Nanobody mutations at the surface of a Bacillota glyoxalase

The target is a glyoxalase from Bacillota: MKYKGTLIVVKDCKRALKFYSDMFGFQLLQDNDGNMELTNNLYLQESGYWEQFTKRSVIPNSNQSELYFEEPNIEQFVERLETLYPEIEYVNHLMVHSWGQKVVRFYDLDGNLIEVGTPI

The starting nanobody, numbered sequentially and not by an antibody scheme, is: EVQLVESGGGLVQAGGSLRLSCAASGFTFSKYAIYWYRQAPGKQRVVVASITRRGSTLYSNSVKGRFTISRDNAKNTVYLQMNSLKPEDTAVYYCARRDVYGIVYKTHWGQGTQVTVSS

Computed backbone of the complex, before any changes:
């Protein structure tokens, strides 16, 4: 058994690539025409093909998984997020947990849940 | 049946140029992205260039600025123009089509063409 990567479903691969590049520094490794391989074993799959192939609807904001990122300069991250993507939908705004970690939770442009936290 | 036939390989001195061709048949060429791979002796095949159905191109860092991939859908042919060749470009070059199924894909290979760059 090998864990080969994470595939997220998006409405438009180029739009999602820009978002993940802008916010997290992902780079495009392969463009497979509606499917993209990014750095760190992240894959983007356009929803049109995925829904037709699986015969299931994509369920945005489902909260059944999250992508987690570590960022020591989280306030600058949030400022950049709001500047570049002002309509972003938060689950929680920047907050401090009782153990001192700062976190923010929001959806990407396609309803995939993201958490960003400071190093512990 | 899917067929990809490479041509244009050969021996060239460092700093020289070669143009590879890949003739495709057995499928609707305009509906597929096409890839150039290379395999140096004792190494795995790696992608060096790709071109989407709509003509968007992507290059590995090792060839960016020196290699140019292009396609001619009327001739069912993909080209790789290789300029400023270096001895480390010595490899068998393969034309390929990928059938993508999420994170995995199946690759249809050509027979390969040898490129040898002498110092």

All structures and binding effects here are computed predictions, and experiments might show something different.

Is binding impaired by Leu58→Val + Tyr101→Pro? The nanobody's Leu58, in CDR2, rests against target Leu28 and Gln30, while its Tyr101, in CDR3, has no consistent partner. Yes, predicted binding is impaired, and the starting sequence remains the working design. The variant has no reliable placement on the target. Valine shortens a contact residue and proline restricts the loop backbone, but this pair cannot separate their effects.

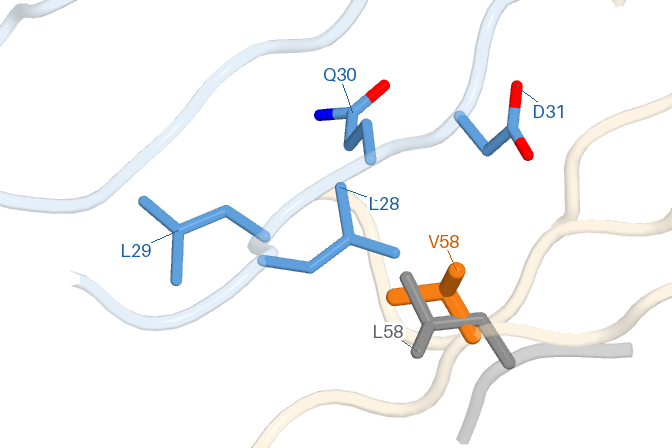
Leu58→Val beside target Leu28, Leu29, Gln30 and Asp31, with the old side chain gray, the new one orange and target residues blue. These views use one predicted model apiece and draw its polar contacts as dashes; the description keeps to bonds found in a majority of the models.

What does Tyr35→Ser + Leu58→Phe do to binding? Tyr35 in CDR1 hydrogen-bonds to target Asn32, and the nanobody's Leu58 lies against target Leu28 and Gln30. The pair weakens predicted binding, leaving the complex uncertain. Serine may be too short to replace the tyrosine's bond, phenylalanine may crowd its neighbors, or both.

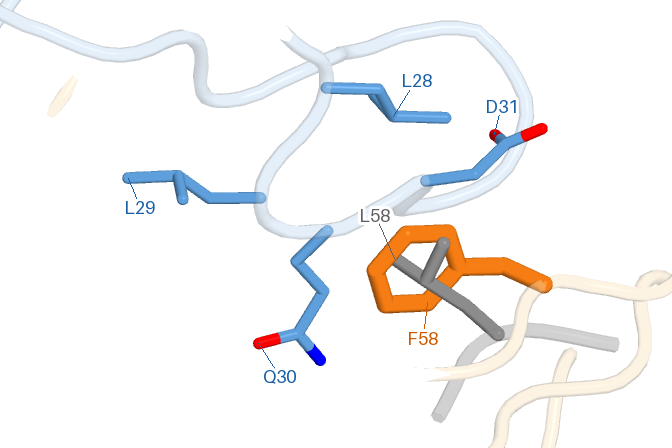
Leu58→Phe beside the target stretch from Leu28 to Asp31.

Is Arg53→Met + Arg98→Tyr an upgrade over the working design? Arg53 in CDR2 holds target Asp33 through packing, a salt bridge and a backbone hydrogen bond, while Arg98 in CDR3 touches target Gln30. No, it is a predicted downgrade, with no dependable structure. Removing positive charge near an acidic stretch of the target could matter, though neither mutation can be blamed individually.

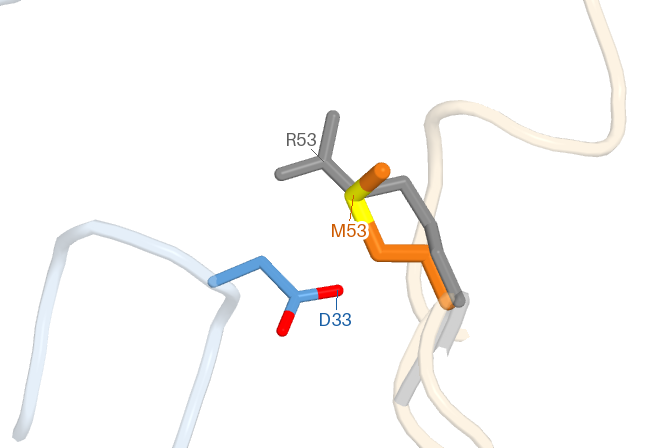
Arg53→Met beside target Asp33.

Is binding impaired by Ser50→Phe? This CDR2 serine only grazes target Gln30. Yes, binding is expected to suffer. The new contacts cannot be read with confidence, but an aromatic ring probably needs more room than this position offers.

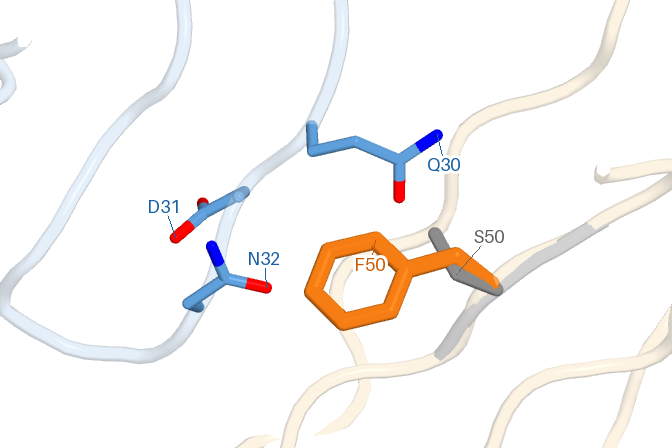
Ser50→Phe overlaid on the working design's pose, near target Gln30, Asp31 and Asn32.

What does Tyr35→Thr do to binding? Here the CDR1 tyrosine that hydrogen-bonds to target Asn32 changes alone. The mutation weakens predicted binding, and no clear arrangement emerges. Threonine also has a hydroxyl but holds it close to the backbone, which suggests that the tyrosine's reach or ring matters.

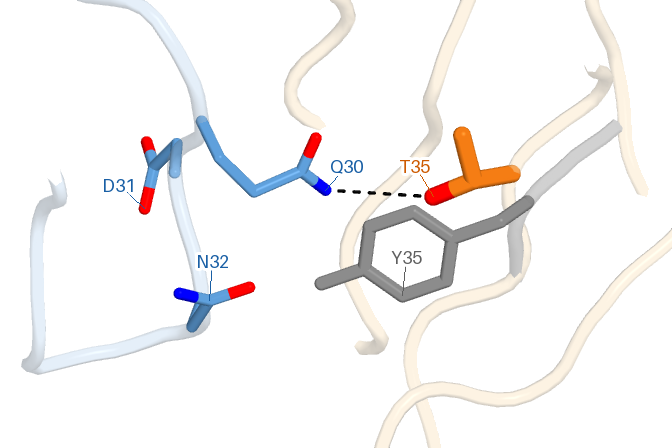
Tyr35→Thr near target Gln30, Asp31 and Asn32.

Is Ile34→Met + Arg54→Asp an upgrade? Ile34 in CDR1 makes no regular contact with the target, and Arg54 in CDR2 just brushes target Asp33. Yes, it is a predicted upgrade, and both mutations enter the working design. The new Asp54 forms a salt bridge with target Lys14, Met34 still lacks a partner, and nanobody Tyr101 now leans on target Phe53. Pairing opposite charges is a plausible reason for the gain, although an indirect contribution from methionine cannot be excluded.

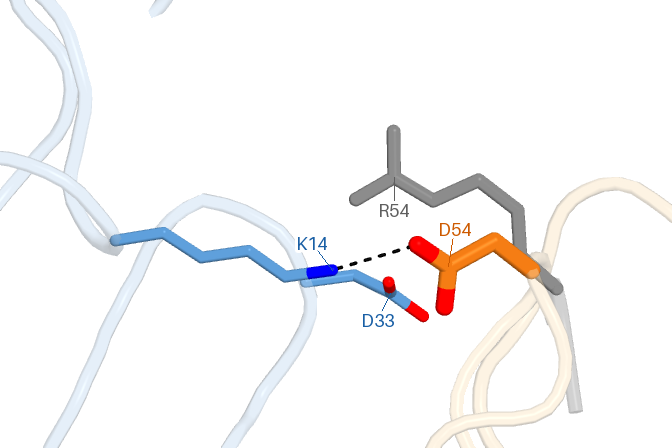
Arg54→Asp with target Lys14 and Asp33.

Is binding impaired by Val100→Tyr? Val100 in CDR3 sits against target Asn32 and Asn35. Yes, modelled binding is impaired, and the nanobody's position becomes uncertain. A compact side chain likely fits against these asparagines more easily than a long aromatic one.

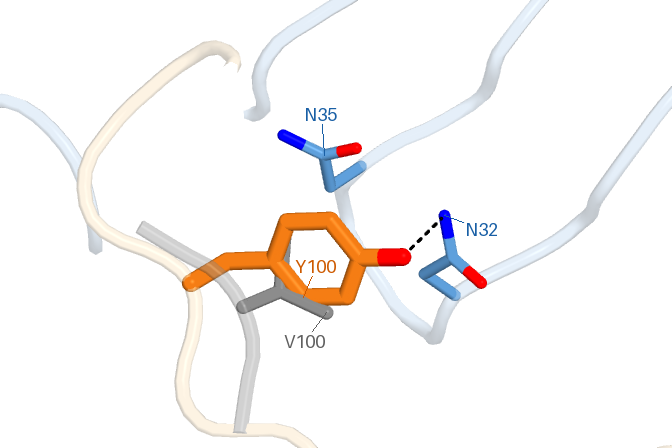
Val100→Tyr beside target Asn32 and Asn35.

What does Gly102→Thr do to binding? Gly102 in CDR3 makes a backbone hydrogen bond to target Asn35. The mutation is predicted to weaken binding and yields no trustworthy complex. Glycine allows backbone shapes that are difficult for a branched residue, and the loop may rely on that freedom.

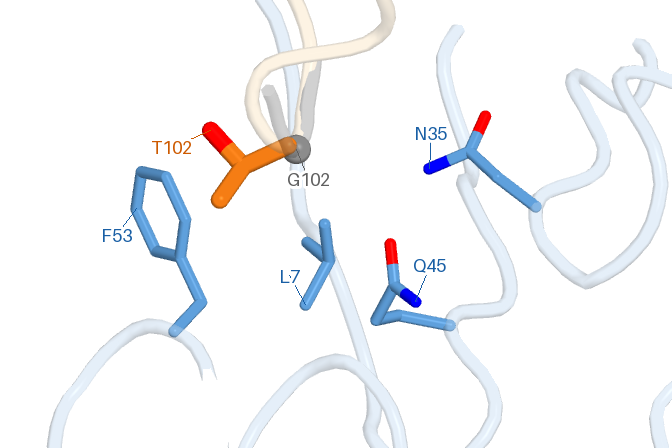
Gly102→Thr among target Leu7, Asn35, Gln45 and Phe53.

Is Ser56→His + Val104→Ser an upgrade over the working design? Ser56 in CDR2 scarcely reaches target Lys14, and Val104 in CDR3 has no lasting contact. Yes, it is a computed upgrade, and both mutations are carried forward. His56 lies against target Asp31 and hydrogen-bonds to it, while Ser104 finds no steady partner. Elsewhere in the nanobody, Ser50 gains a hydrogen bond to target Gln30 as Arg98 loses one, and Leu58 now touches target Asp31. Histidine's polar ring seems well suited to an aspartate, but its effect is not separated from that of Ser104.

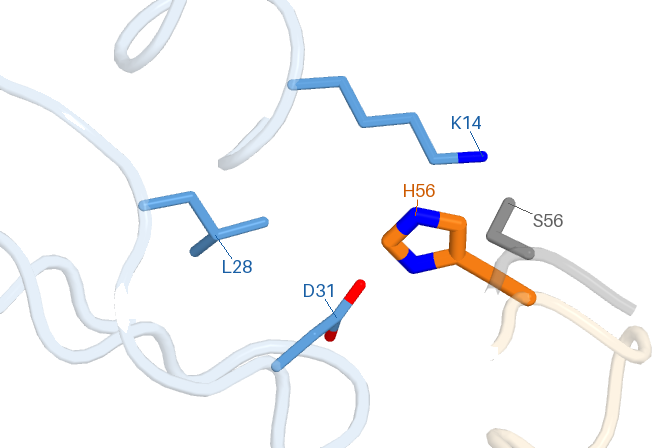
Ser56→His near target Lys14, Leu28 and Asp31.

Is binding impaired by Tyr35→Glu + Tyr101→Trp? At this stage nanobody Tyr35 rests on target Gln30 and bonds to target Asn32, while nanobody Tyr101 meets target Phe53. Yes, predicted binding is impaired. Glu35 hydrogen-bonds to target Gln30 in place of the tyrosine's contacts, and Trp101 keeps the aromatic partner. Nanobody Arg98 gains bonds to target Gln30 and Asn32, but nanobody Ser50 loses its bond, and nanobody Leu58 trades target Asp31 for Leu29. The rearrangement may not repay the loss of Tyr35, though tryptophan could carry its own cost.

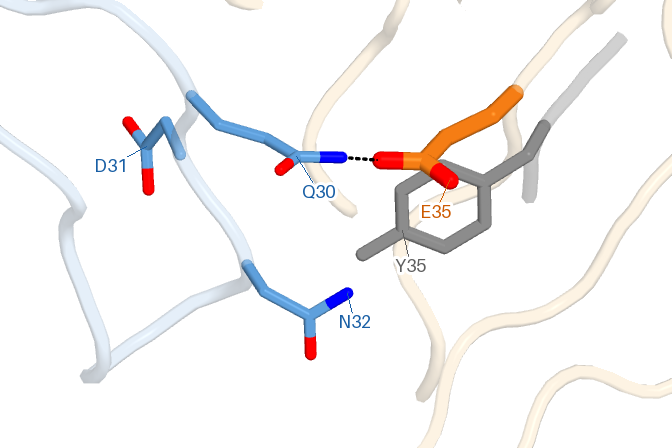
Tyr35→Glu near target Gln30, Asp31 and Asn32.

What does Ile103→Thr do to binding? Ile103 in CDR3 nestles against target Gly5, Thr6, Leu7 and Tyr43. The mutation greatly weakens predicted binding, and no convincing complex remains. Threonine keeps the branching but is smaller and more polar, so this patch, mostly on the target's strands, probably needs hydrophobic bulk.

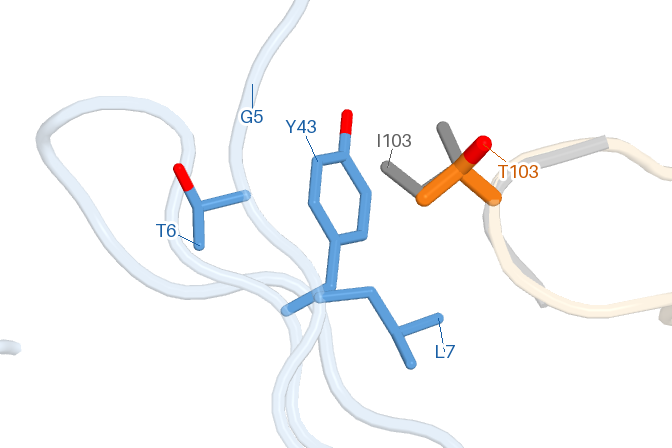
Ile103→Thr among target Gly5, Thr6, Leu7 and Tyr43.

Is Ala33→Pro + Arg53→Gln an upgrade? The nanobody's Ala33, in CDR1, and Arg53 each make a backbone hydrogen bond to target Asp33, and the arginine also presses against it. No, it is a large predicted downgrade. Pro33 touches target Asn32 and Asp33 but loses the bond, whereas Gln53 retains both bond and packing. Proline has no backbone amide hydrogen to donate and glutamine has no positive charge, so either could loosen the hold on the aspartate.

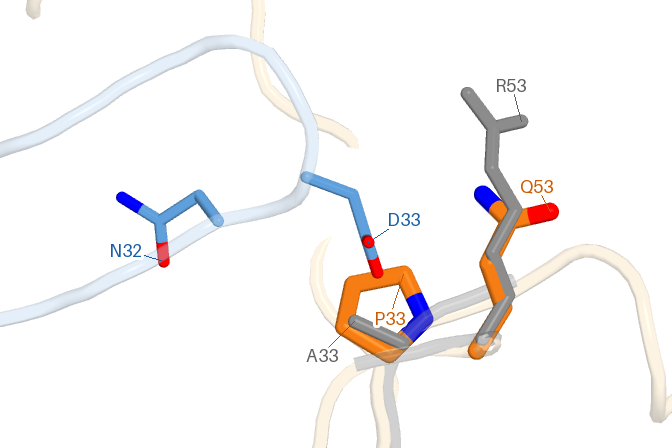
Ala33→Pro + Arg53→Gln beside target Asn32 and Asp33.

Is binding impaired by Tyr35→His + Val100→Trp? Nanobody Tyr35 contacts target Gln30 and Asn32, and nanobody Val100 lies against target Asn32 and Asn35. Yes, predicted binding is severely impaired, with no reliable geometry to inspect. Histidine's shorter reach and tryptophan's bulk could each disturb the fit around target Asn32, consistent with the earlier single mutations at these positions.

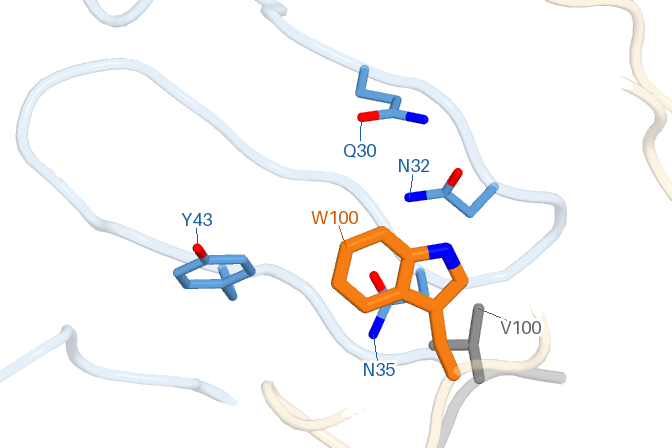
Val100→Trp near target Gln30, Asn32, Asn35 and Tyr43.

What does Ser50→Asp do to binding? The nanobody's Ser50 now hydrogen-bonds to target Gln30. The mutation sharply weakens computed binding and leaves the placement unresolved. Aspartate is only modestly larger, but it may force a negative charge into a confined space near target Asp31.

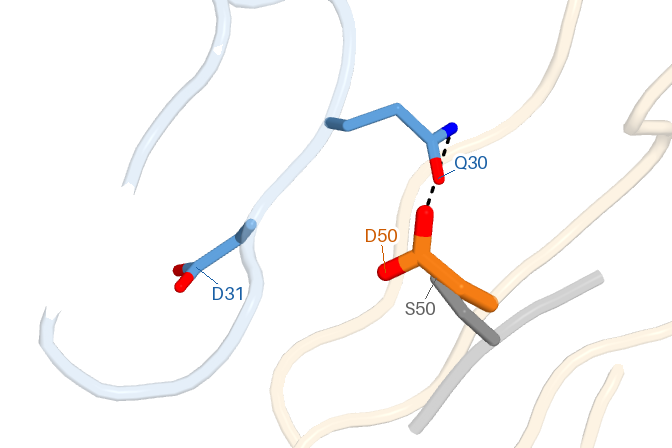
Ser50→Asp beside target Gln30 and Asp31.

Is Leu58→Asn + Arg98→Tyr an upgrade over the working design? Nanobody Leu58 spans target Leu28, Gln30 and Asp31, and nanobody Arg98 hydrogen-bonds to target Asn32. No, it is a steep predicted downgrade, and the new contacts are unknown. Polar asparagine may be a poor partner for target Leu28. Tyrosine at position 98 has now appeared in two unfavorable designs, but never alone.

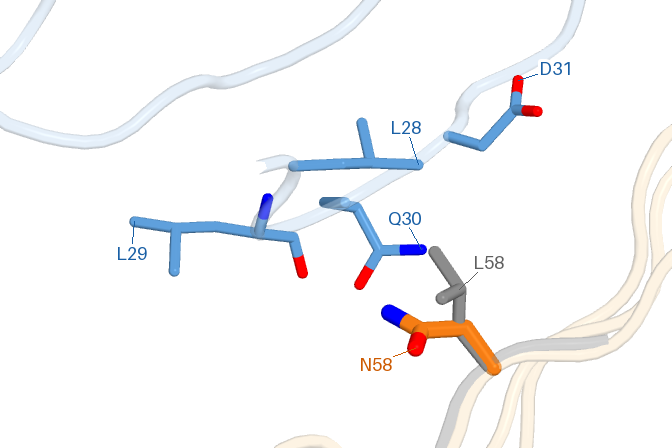
Leu58→Asn overlaid on the working design's pose, near target Leu28 through Asp31.

Is binding impaired by Ser50→Val + Arg98→Thr? These nanobody residues hydrogen-bond to target Gln30 and Asn32, respectively. Yes, binding is expected to be much weaker, and the variant cannot be placed with confidence. Valine lacks serine's hydroxyl and threonine lacks arginine's length, so both bonds may be lost.

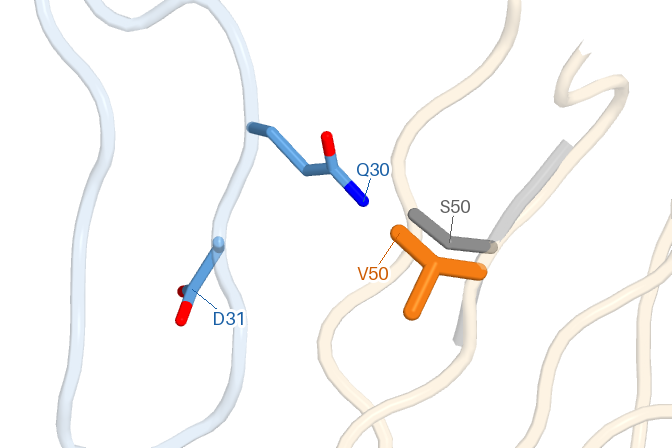
Ser50→Val beside target Gln30 and Asp31.

What does Gly102→Thr do to binding now that the working design includes His56 and Ser104? The glycine still makes its backbone hydrogen bond to target Asn35. The mutation weakens predicted binding again, this time greatly. Thr102 keeps the bond and adds contact with target Phe53, while nanobody Leu58 loses touch with target Asp31. These contacts do not explain so large a drop; strain in the loop is one possibility.

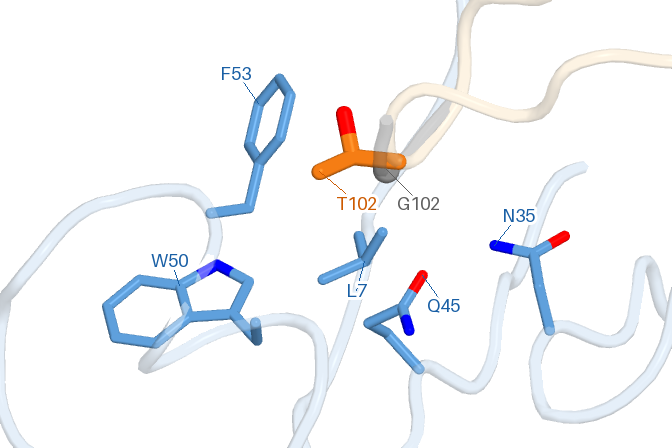
Gly102→Thr among target Leu7, Asn35, Gln45, Trp50 and Phe53.

Is Tyr32→Trp + Arg53→Leu an upgrade? Tyr32 in CDR1 only skims target Asp33, which nanobody Arg53 holds through packing and a backbone hydrogen bond. No, it is a major predicted downgrade, without a well-defined complex. Leucine offers an aspartate no charge complement, and the larger tryptophan might also displace CDR1.

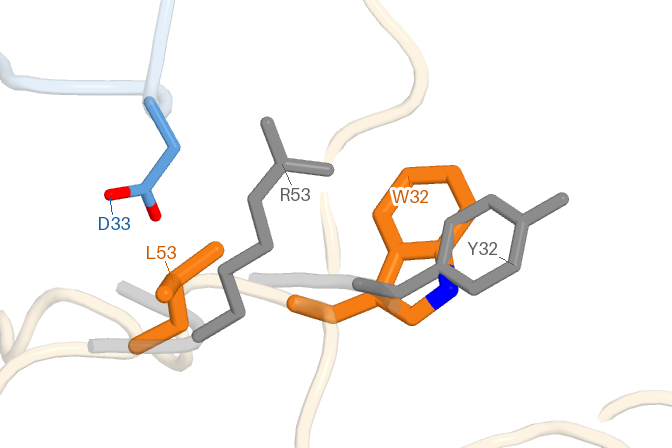
Tyr32→Trp + Arg53→Leu beside target Asp33.

Is binding impaired by Leu58→Val on its own? The CDR2 leucine touches target Leu28, Gln30 and Asp31. Not at all; predicted binding is enhanced, and valine joins the working design. Val58 touches only target Leu28, so the contacts do not account for the gain, though a compact hydrophobic residue may let its neighbors settle better. The earlier loss with Leu58→Val + Tyr101→Pro may therefore reflect the proline, but the surrounding sequence has also changed since then.

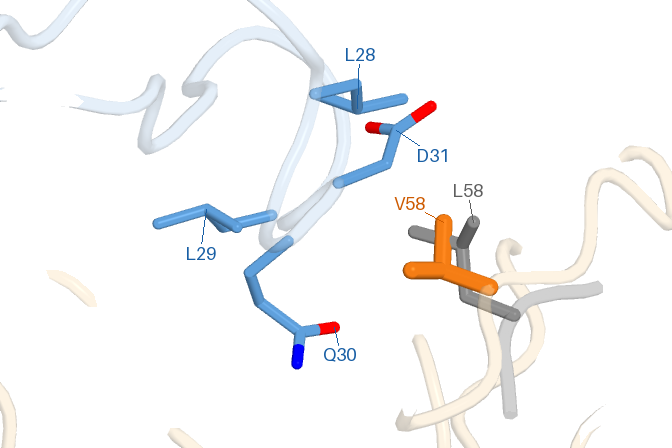
Leu58→Val beside target Leu28, Leu29, Gln30 and Asp31.

The best design overall carries Ile34→Met + Arg54→Asp + Ser56→His + Leu58→Val + Val104→Ser. It is predicted to bind far better than the start, with moderate confidence in the modelled interface. Its sequence is: EVQLVESGGGLVQAGGSLRLSCAASGFTFSKYAMYWYRQAPGKQRVVVASITRDGHTVYSNSVKGRFTISRDNAKNTVYLQMNSLKPEDTAVYYCARRDVYGISYKTHWGQGTQVTVSS

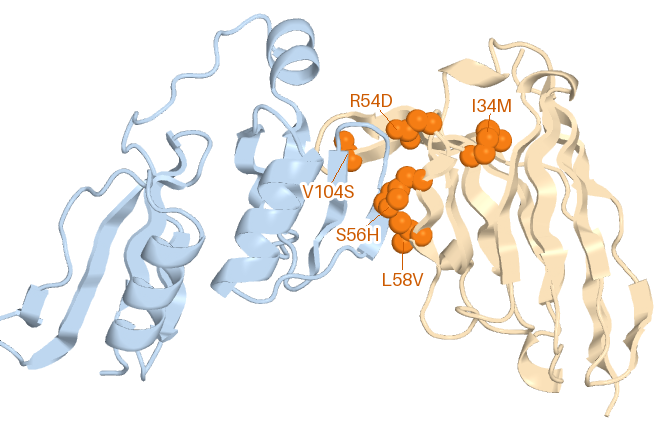
The whole final complex, with the target pale blue, the nanobody pale orange and side chains that differ from the start as orange spheres.

The predictions favor a binder that meets the target's Gln30 to Asp33 stretch with well-placed polar groups. On the nanobody, that means a small, neutral hydroxyl at Ser50 for target Gln30, the long reach of Tyr35 for target Asn32, and a backbone bond from Ala33 plus a positive Arg53 for target Asp33. Nearby, they favor a compact hydrophobic Val58 against target Leu28. Nanobody Asp54 facing target Lys14 and nanobody His56 facing target Asp31 also look useful, although each arrives with a second mutation and Asp54 lies close to the like charge of target Asp33.

In CDR3, the predictions favor a small Val100 against target Asn32 and Asn35, with a backbone bond to target Tyr49, and an aromatic Tyr101 on target Phe53. They also favor Gly102 beside target Asn35 and a hydrophobic Ile103 against target Gly5, Leu7 and Tyr43. Single mutations argue against a large ring at nanobody position 50 or 100, negative charge at 50, and threonine at 35, 102 or 103. Proline at 33 or 101 and replacement of Arg53 or Arg98 also look best avoided, though that evidence comes only from paired mutations.